# Reading a minibinder interface on a prophage tail fiber domain

The surface this binder covers has two parts: one face of a long helix, largely nonpolar with charged residues along its edges, and a neighbouring patch of strands and loops. It belongs to a prophage tail fiber N-terminal domain-containing protein from Enterobacterales.

Target sequence: MSVLISGVLTDGAGLPMSGYHIILKARQNTSAVVMRTVATVVTGSAGEYAFGAQTGRYDVYLRSCIEREYCVGDISVYDDSKPGTLNDFLTALDEGDLKPDVVKRFEEMVAQAQQSAEAAAESERQAGQHVADAQQIKSDCETLADNVQQNAEDV

Starting binder: SPHFKTKSERIEYLKREMLQDFNERAAEKIRRDPGDLEGIRAYIPELAKHVIRDFRVILGLLR

A model of the two together, with the target as the first chain:
Amino acid sequence: MSVLISGVLTDGAGLPMSGYHIILKARQNTSAVVMRTVATVVTGSAGEYAFGAQTGRYDVYLRSCIEREYCVGDISVYDDSKPGTLNDFLTALDEGDLKPDVVKRFEEMVAQAQQSAEAAAESERQAGQHVADAQQIKSDCETLADNVQQNAEDV
Amino acid sequence: SPHFKTKSERIEYLKREMLQDFNERAAEKIRRDPGDLEGIRAYIPELAKHVIRDFRVILGLLR
């Protein structure tokens, strides 16, 4: 028996998100913890998704076009589970609203990381210039040594 | 994979993971293309936009 999980993926403002991969990974029943991909579903042009899930417990991953997948949570599917959205299953045991500023706070964290990355790039450029300057000094010293040797031999 | 009791704990974990991914990708770009400041400066804002968009999608999924 499979349970239908279906809905529309949006960006929180209602914009449908096409081309996202929803990946279900089930734990192997072994002495080692091994996750096995059991389903991959790609959202359609209207952000829509639909898949049947067997009973079990799954970790759910989301991947956009940037090829990084993120674990968004876990779901449990029972023989008596009702069909529903992926949200319904991901939040079945969770309650409460998120604070309205959670997106703004994340945007601020990313902005700080952008500034740090720019500073790191400039530091790398400056370090490269110092190495180039040192290499030029070394080369100049080698040229001088060669000239001294040549002058001694000419005499 | 992590398992959390609350939506808030799950979101805090995701914020750290997604920020770490941003930092790792930014560092990788700098390492691969040293001295290409124009390319790095173009890449970083686009990466930030994608990460923020993915975060908003995940928030909508966990609402």

The binder has 63 residues and lays two helices across this surface. All structures and effects described here come from computation, not experiment. Each mutant is made from, and compared with, the best design so far, called the baseline.

## 1. F22W

All told, the F22W mutant is predicted to bind the target much more weakly. Phe22, in the binder's first helix, rests against Ala113 and Gln114 of the target helix, and tryptophan keeps the same partners. The larger ring may fit poorly there, although the contacts show little beyond a distant loss between binder Lys7 and target Leu98.

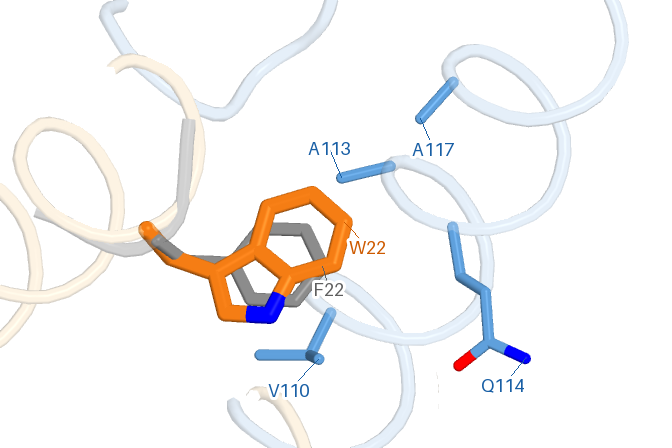
F22W beside target Val110, Ala113, Gln114 and Ala117, with the old side chain gray, the new one orange and target residues blue. Dashes in these pictures mark polar contacts in a single prediction; only those that persist from model to model count as bonds in the text.

## 2. I30R

Modelling places I30R above the baseline. Ile30, in the first helix, lies against the target's Ala120, Ala121 and Glu124. Arginine still covers both alanines and adds a salt bridge to Glu124. Its hydrocarbon stem and charged tip plausibly suit a nonpolar patch with an acidic edge. I30R joins the baseline.

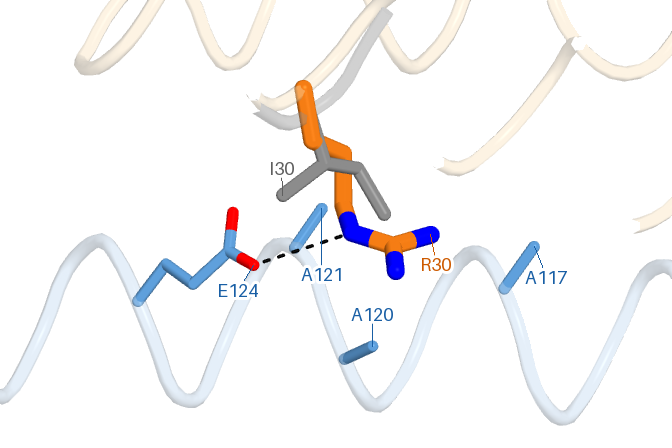
I30R with target Ala117, Ala120, Ala121 and Glu124.

## 3. F22W and L62E

Of the baseline and the F22W/L62E mutant, the better predicted binder is the baseline, by far. The mutant cannot be placed reliably on the target, so its contacts are unknown. Replacing Leu62, at the end of the binder's second helix, puts a charge where a nonpolar side chain meets target Leu90. That could be costly, but F22W already fares badly alone.

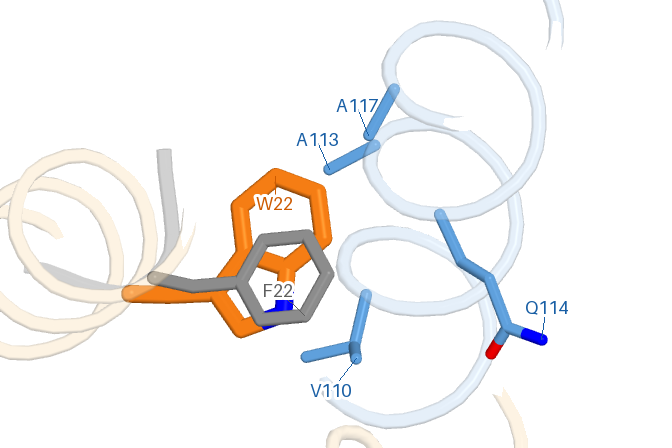
F22W, overlaid on the earlier design's pose, with target Val110, Ala113, Gln114 and Ala117.

## 4. L14F and F55L

If L14F and F55L are introduced, binding is expected to weaken sharply, and no dependable binding arrangement emerges. In the baseline, Leu14 of the first helix grazes the target's Tyr70 and Cys71, while Phe55 of the second sits against its Val102 and Phe106. Added bulk at one site or lost bulk at the other could be responsible.

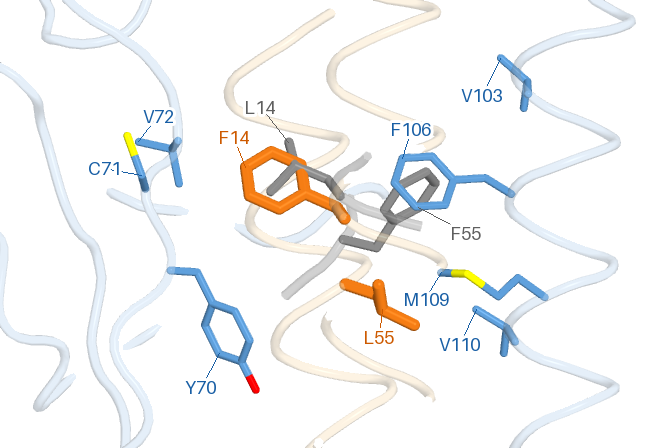
L14F and F55L with target Tyr70, Cys71, Val72, Val103, Phe106, Met109 and Val110.

## 5. M18I and R56Q

The M18I/R56Q mutant is predicted to bind more weakly. In the first helix, isoleucine keeps Met18's contacts with target Tyr70 and Phe106. In the second, glutamine keeps Arg56's contact with target Val103 but, being neutral, loses the salt bridge to Glu107. That loss is a likely cause, though the branched isoleucine may also fit less well.

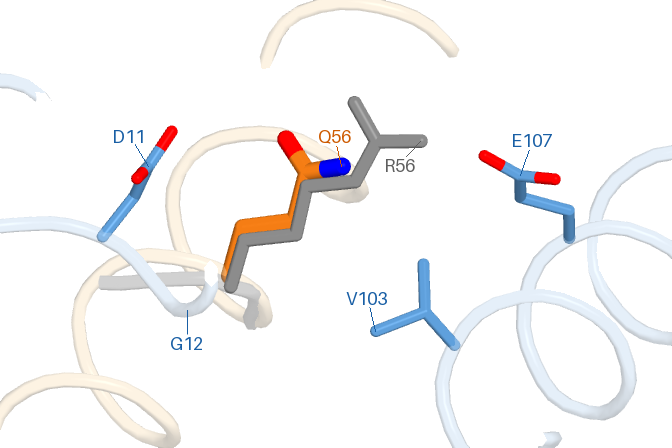
R56Q with target Asp11, Gly12, Val103 and Glu107.

## 6. K15M and R63Q

The calculations rank K15M/R63Q above the baseline. Lys15, in the first helix, contacts the target's Phe106, whereas methionine reaches Val102, Arg105, Phe106 and Met109. Removing the positive charge may make this nonpolar patch beside an arginine more accommodating, and binder Glu12 now pairs with that same Arg105.

At the binder's C-terminus, Arg63 only brushes target Asn87, while Gln63 settles against target Leu98. The gain cannot be divided between the substitutions, and both are carried forward.

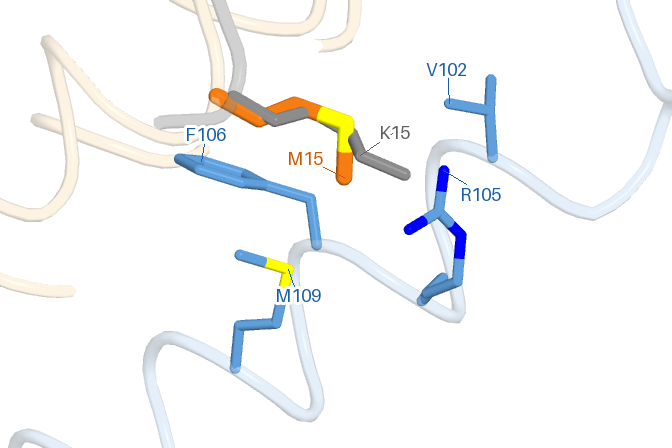
K15M with target Val102, Arg105, Phe106 and Met109.

## 7. M15S and F55W

Between the baseline and M15S/F55W, the prediction strongly favors the baseline. Serine keeps only target Phe106 from methionine's broad footprint. Trp55 also touches Phe106, but trades the target's Val102 for Glu107. Both changes appear to spoil the nonpolar fit around Phe106, and neither is tested alone.

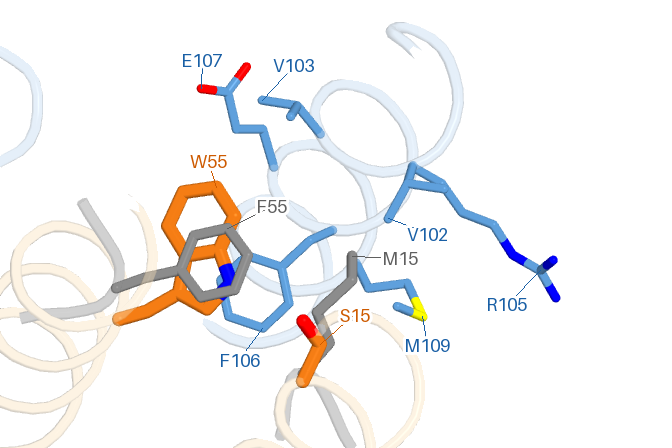
M15S and F55W with target Val102, Val103, Arg105, Phe106, Glu107 and Met109.

## 8. P45V

With P45V, predicted binding weakens. Proline and valine at this second-helix position both make only glancing contact with target Gln114, so the local contacts do not explain the result. Others shift, with binder Ile52 leaving target Phe106 and binder Met15 leaving target Arg105. Proline may help shape the helix in a way valine does not.

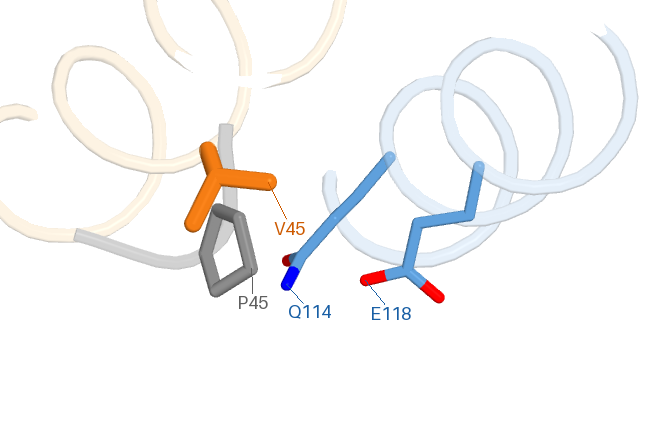
P45V with target Gln114 and Glu118.

## 9. R10P and M18Y

Overall, R10P/M18Y is predicted to bind far more weakly, and its position on the target is uncertain. In the baseline, Arg10 lies along the target's Val72 and Gly73, and Met18 meets its Tyr70 and Phe106. Proline could disrupt the first helix by removing a backbone hydrogen bond, while tyrosine could crowd the two target rings. Either might suffice.

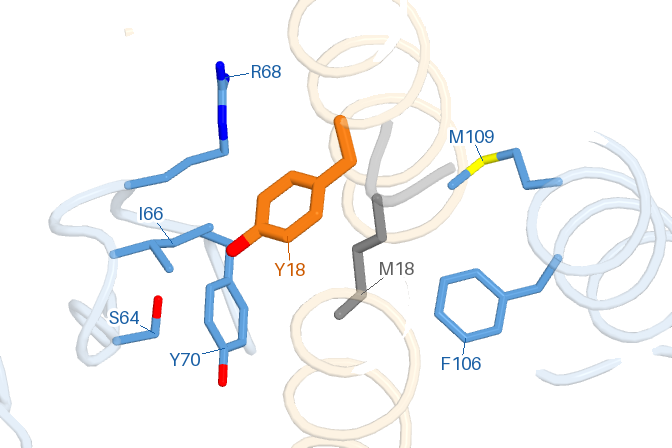
M18Y with target Ser64, Ile66, Arg68, Tyr70, Phe106 and Met109.

## 10. S8Q and R25I

S8Q/R25I comes out above the baseline in the modelling. Both positions lie in the first helix. Ser8 has no consistent partner, but the longer glutamine lies against target Lys99 and hydrogen-bonds to its backbone.

Arg25 skims the target loop from Ile66 to Arg68, whereas isoleucine rests against Arg68, possibly also relieving repulsion between like charges. Either substitution could supply the gain, and both enter the baseline.

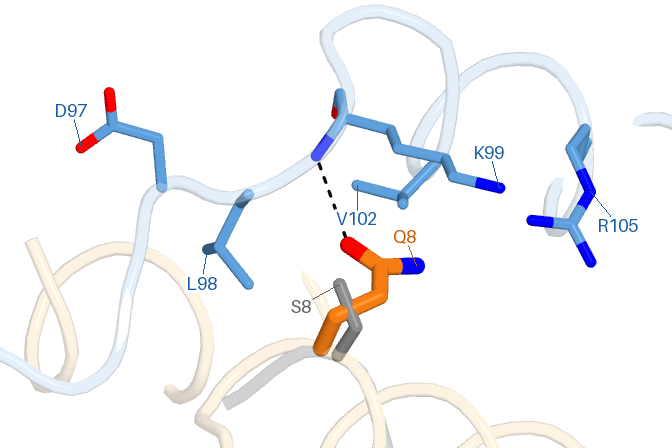
S8Q with target Asp97, Leu98, Lys99, Val102 and Arg105.

## 11. A48Q

Against A48Q, the baseline is by far the better predicted binder. Ala48, in the second helix, makes only faint contact with target Val110 and Gln114, and the mutant yields no trustworthy complex. A likely reading is that there is room here for a methyl group but not for glutamine. A residue with little contact is not necessarily free to change.

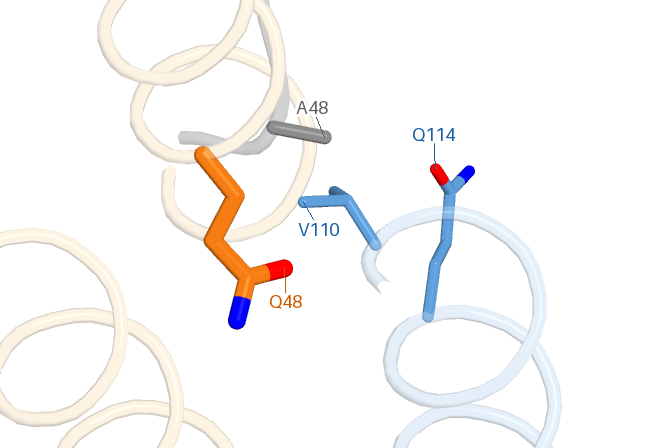
A48Q, overlaid on the earlier design's pose, with target Val110 and Gln114.

## 12. L14F and F55L

If L14F and F55L are made in the present baseline, binding is again expected to fall steeply. This time the contacts can be read. Leu14 rests on target Tyr70, while Phe14 moves to Cys71 and Val72. Phe55 spans target Val102, Val103 and Phe106, while Leu55 reaches only Phe106. The smaller side chain may leave that patch underfilled, but its effect remains entangled with L14F.

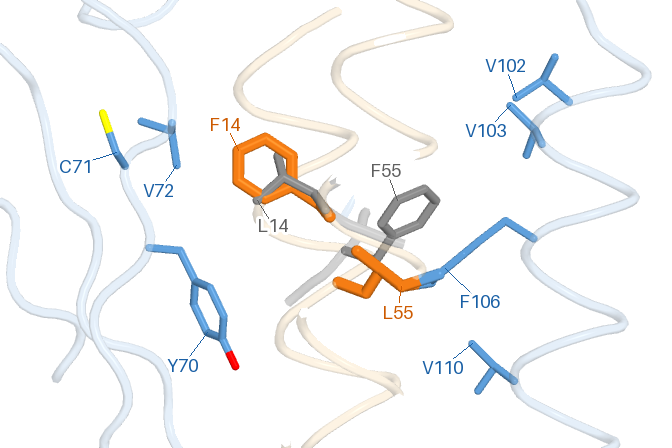
L14F and F55L with target Tyr70, Cys71, Val72, Val102, Val103, Phe106 and Val110.

## 13. D21Y and L61H

The D21Y/L61H mutant is predicted to bind much more weakly. Asp21, in the first helix, forms a salt bridge with target Arg68 and a hydrogen bond with target Tyr70. Tyrosine loses both, simply lying against Ile66 and Arg68.

Leu61, late in the second helix, nestles among the target's Leu9, Leu62, Leu86 and Leu90. Histidine keeps only Leu9 of these and hydrogen-bonds to Asn87. Each substitution seems to give up well-matched chemistry, and the new hydrogen bond does not rescue the pair.

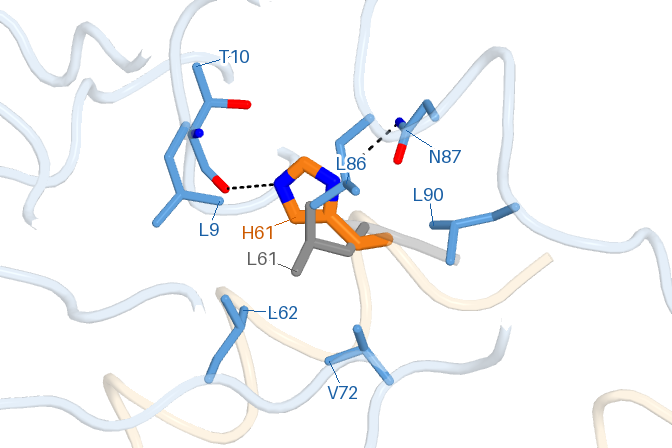
L61H with target Leu9, Thr10, Leu62, Val72, Leu86, Asn87 and Leu90.

## 14. T6S

Modelling puts T6S level with the baseline, so it is not adopted. Thr6, in the binder's N-terminal loop, hardly reaches target Glu95, and serine behaves alike. The missing methyl group apparently matters little.

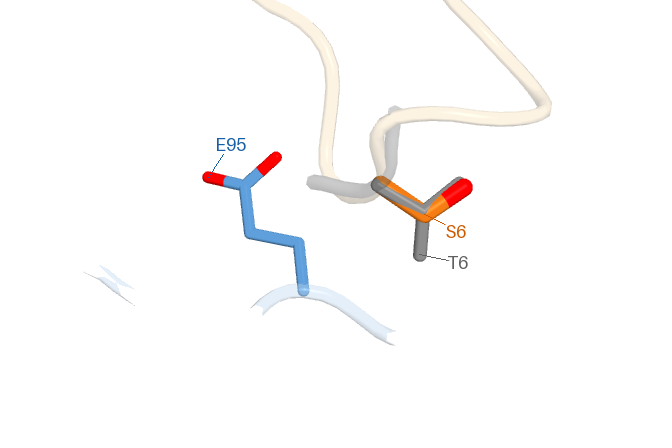
T6S with target Glu95.

## 15. V57N

Of V57N and the baseline, the baseline is predicted to bind better. Val57, in the second helix, fits among the target's Leu9, Asp11, Met17, Tyr20 and Leu62. Asparagine keeps Asp11 and Met17 and hydrogen-bonds to Tyr20, but loses both leucines. That bond probably cannot repay the cost of placing an amide in a largely nonpolar pocket.

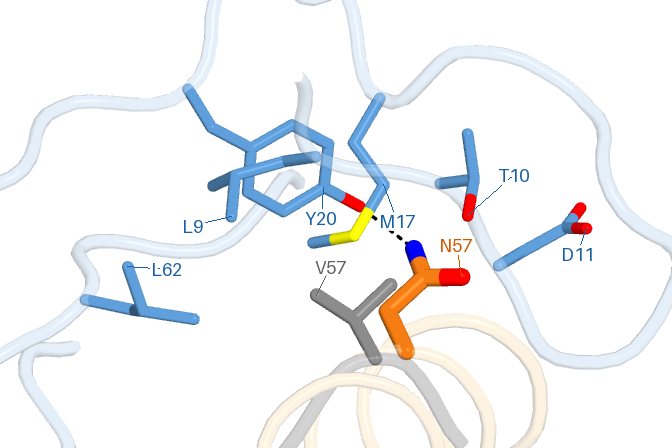
V57N with target Leu9, Thr10, Asp11, Met17, Tyr20 and Leu62.

## 16. R30L

If R30L is introduced, binding is expected to stay about the same, and Arg30 is retained. Both side chains cover target Ala120 and Ala121, and in this baseline arginine no longer shows its salt bridge to Glu124. This qualifies the reading of I30R: charge appears unnecessary here, and the earlier gain may owe something to side-chain shape.

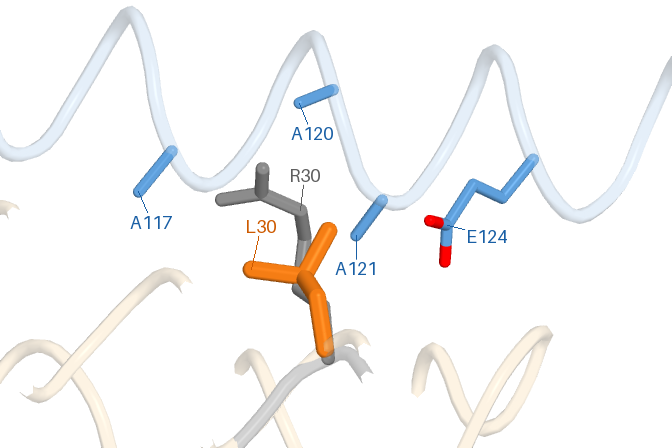
R30L with target Ala117, Ala120, Ala121 and Glu124.

## 17. L19Q and R53A

All told, L19Q/R53A is predicted to bind far more weakly. Leu19, in the first helix, covers target Met109 and Val110, while glutamine scarcely meets Met109. Arg53, in the second, lies against target Met17, while alanine only grazes Tyr20. The binder also shifts on the target, and its Lys7 and Gln8 lose their hydrogen bonds to the target backbone. Reduced packing at either site could cause this slippage.

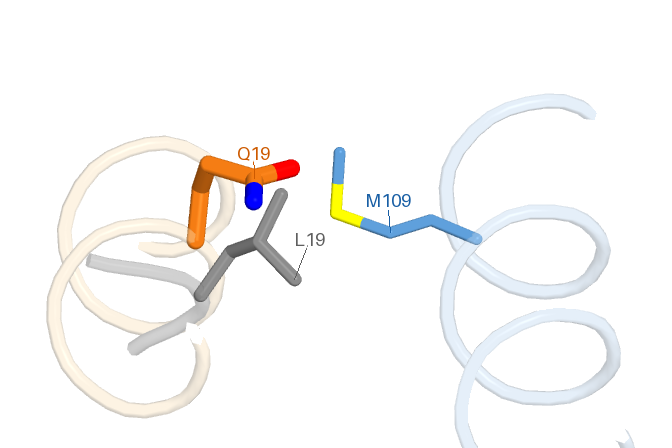
L19Q with target Met109, the old binder overlaid on the new pose.

## The final design

The best design is mutant 10, which carries S8Q, K15M, R25I, I30R and R63Q. It is predicted to bind far better than the starting design, with a confidently modelled interface.

Final binder: SPHFKTKQERIEYLMREMLQDFNEIAAEKRRRDPGDLEGIRAYIPELAKHVIRDFRVILGLLQ

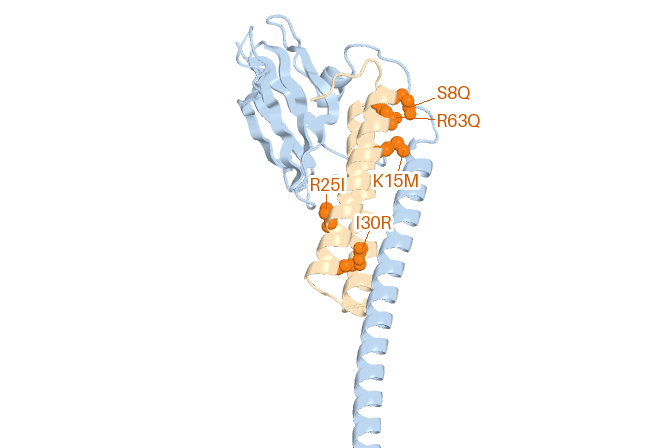
The final complex, with the target pale blue, the binder pale orange and side chains that differ from the start as orange spheres.

## What this target wants

The predictions favor close-fitting nonpolar side chains along the target helix. Binder Met15, Met18, Leu19, Val51, Ile52 and Phe55 cover the stretch from Val102 to Val110, centred on Phe106. Farther along, they favor phenylalanine over tryptophan at binder position 22 and alanine over glutamine at 48, while arginine and leucine serve equally at 30. On the neighbouring patch, the binder's Val57, Leu61 and Leu62 supply aliphatic surface to the target's leucines.

Around the edges, the favored design has specific polar partners: binder Asp21 for target Arg68 and Tyr70, binder Arg56 for target Glu107, and binder Gln8 for the backbone of target Lys99. It also has uncharged residues at binder positions 15 and 25, beside target arginines. Support for these choices comes from paired substitutions, so their individual worth is uncertain.

The predictions discourage extra bulk where the helices meet closely, polar groups in the leucine-lined pockets, and the loss of charge pairs with Arg68 or Glu107. They also favor leaving the binder's helices as they are, keeping Pro45 and adding no proline at position 10.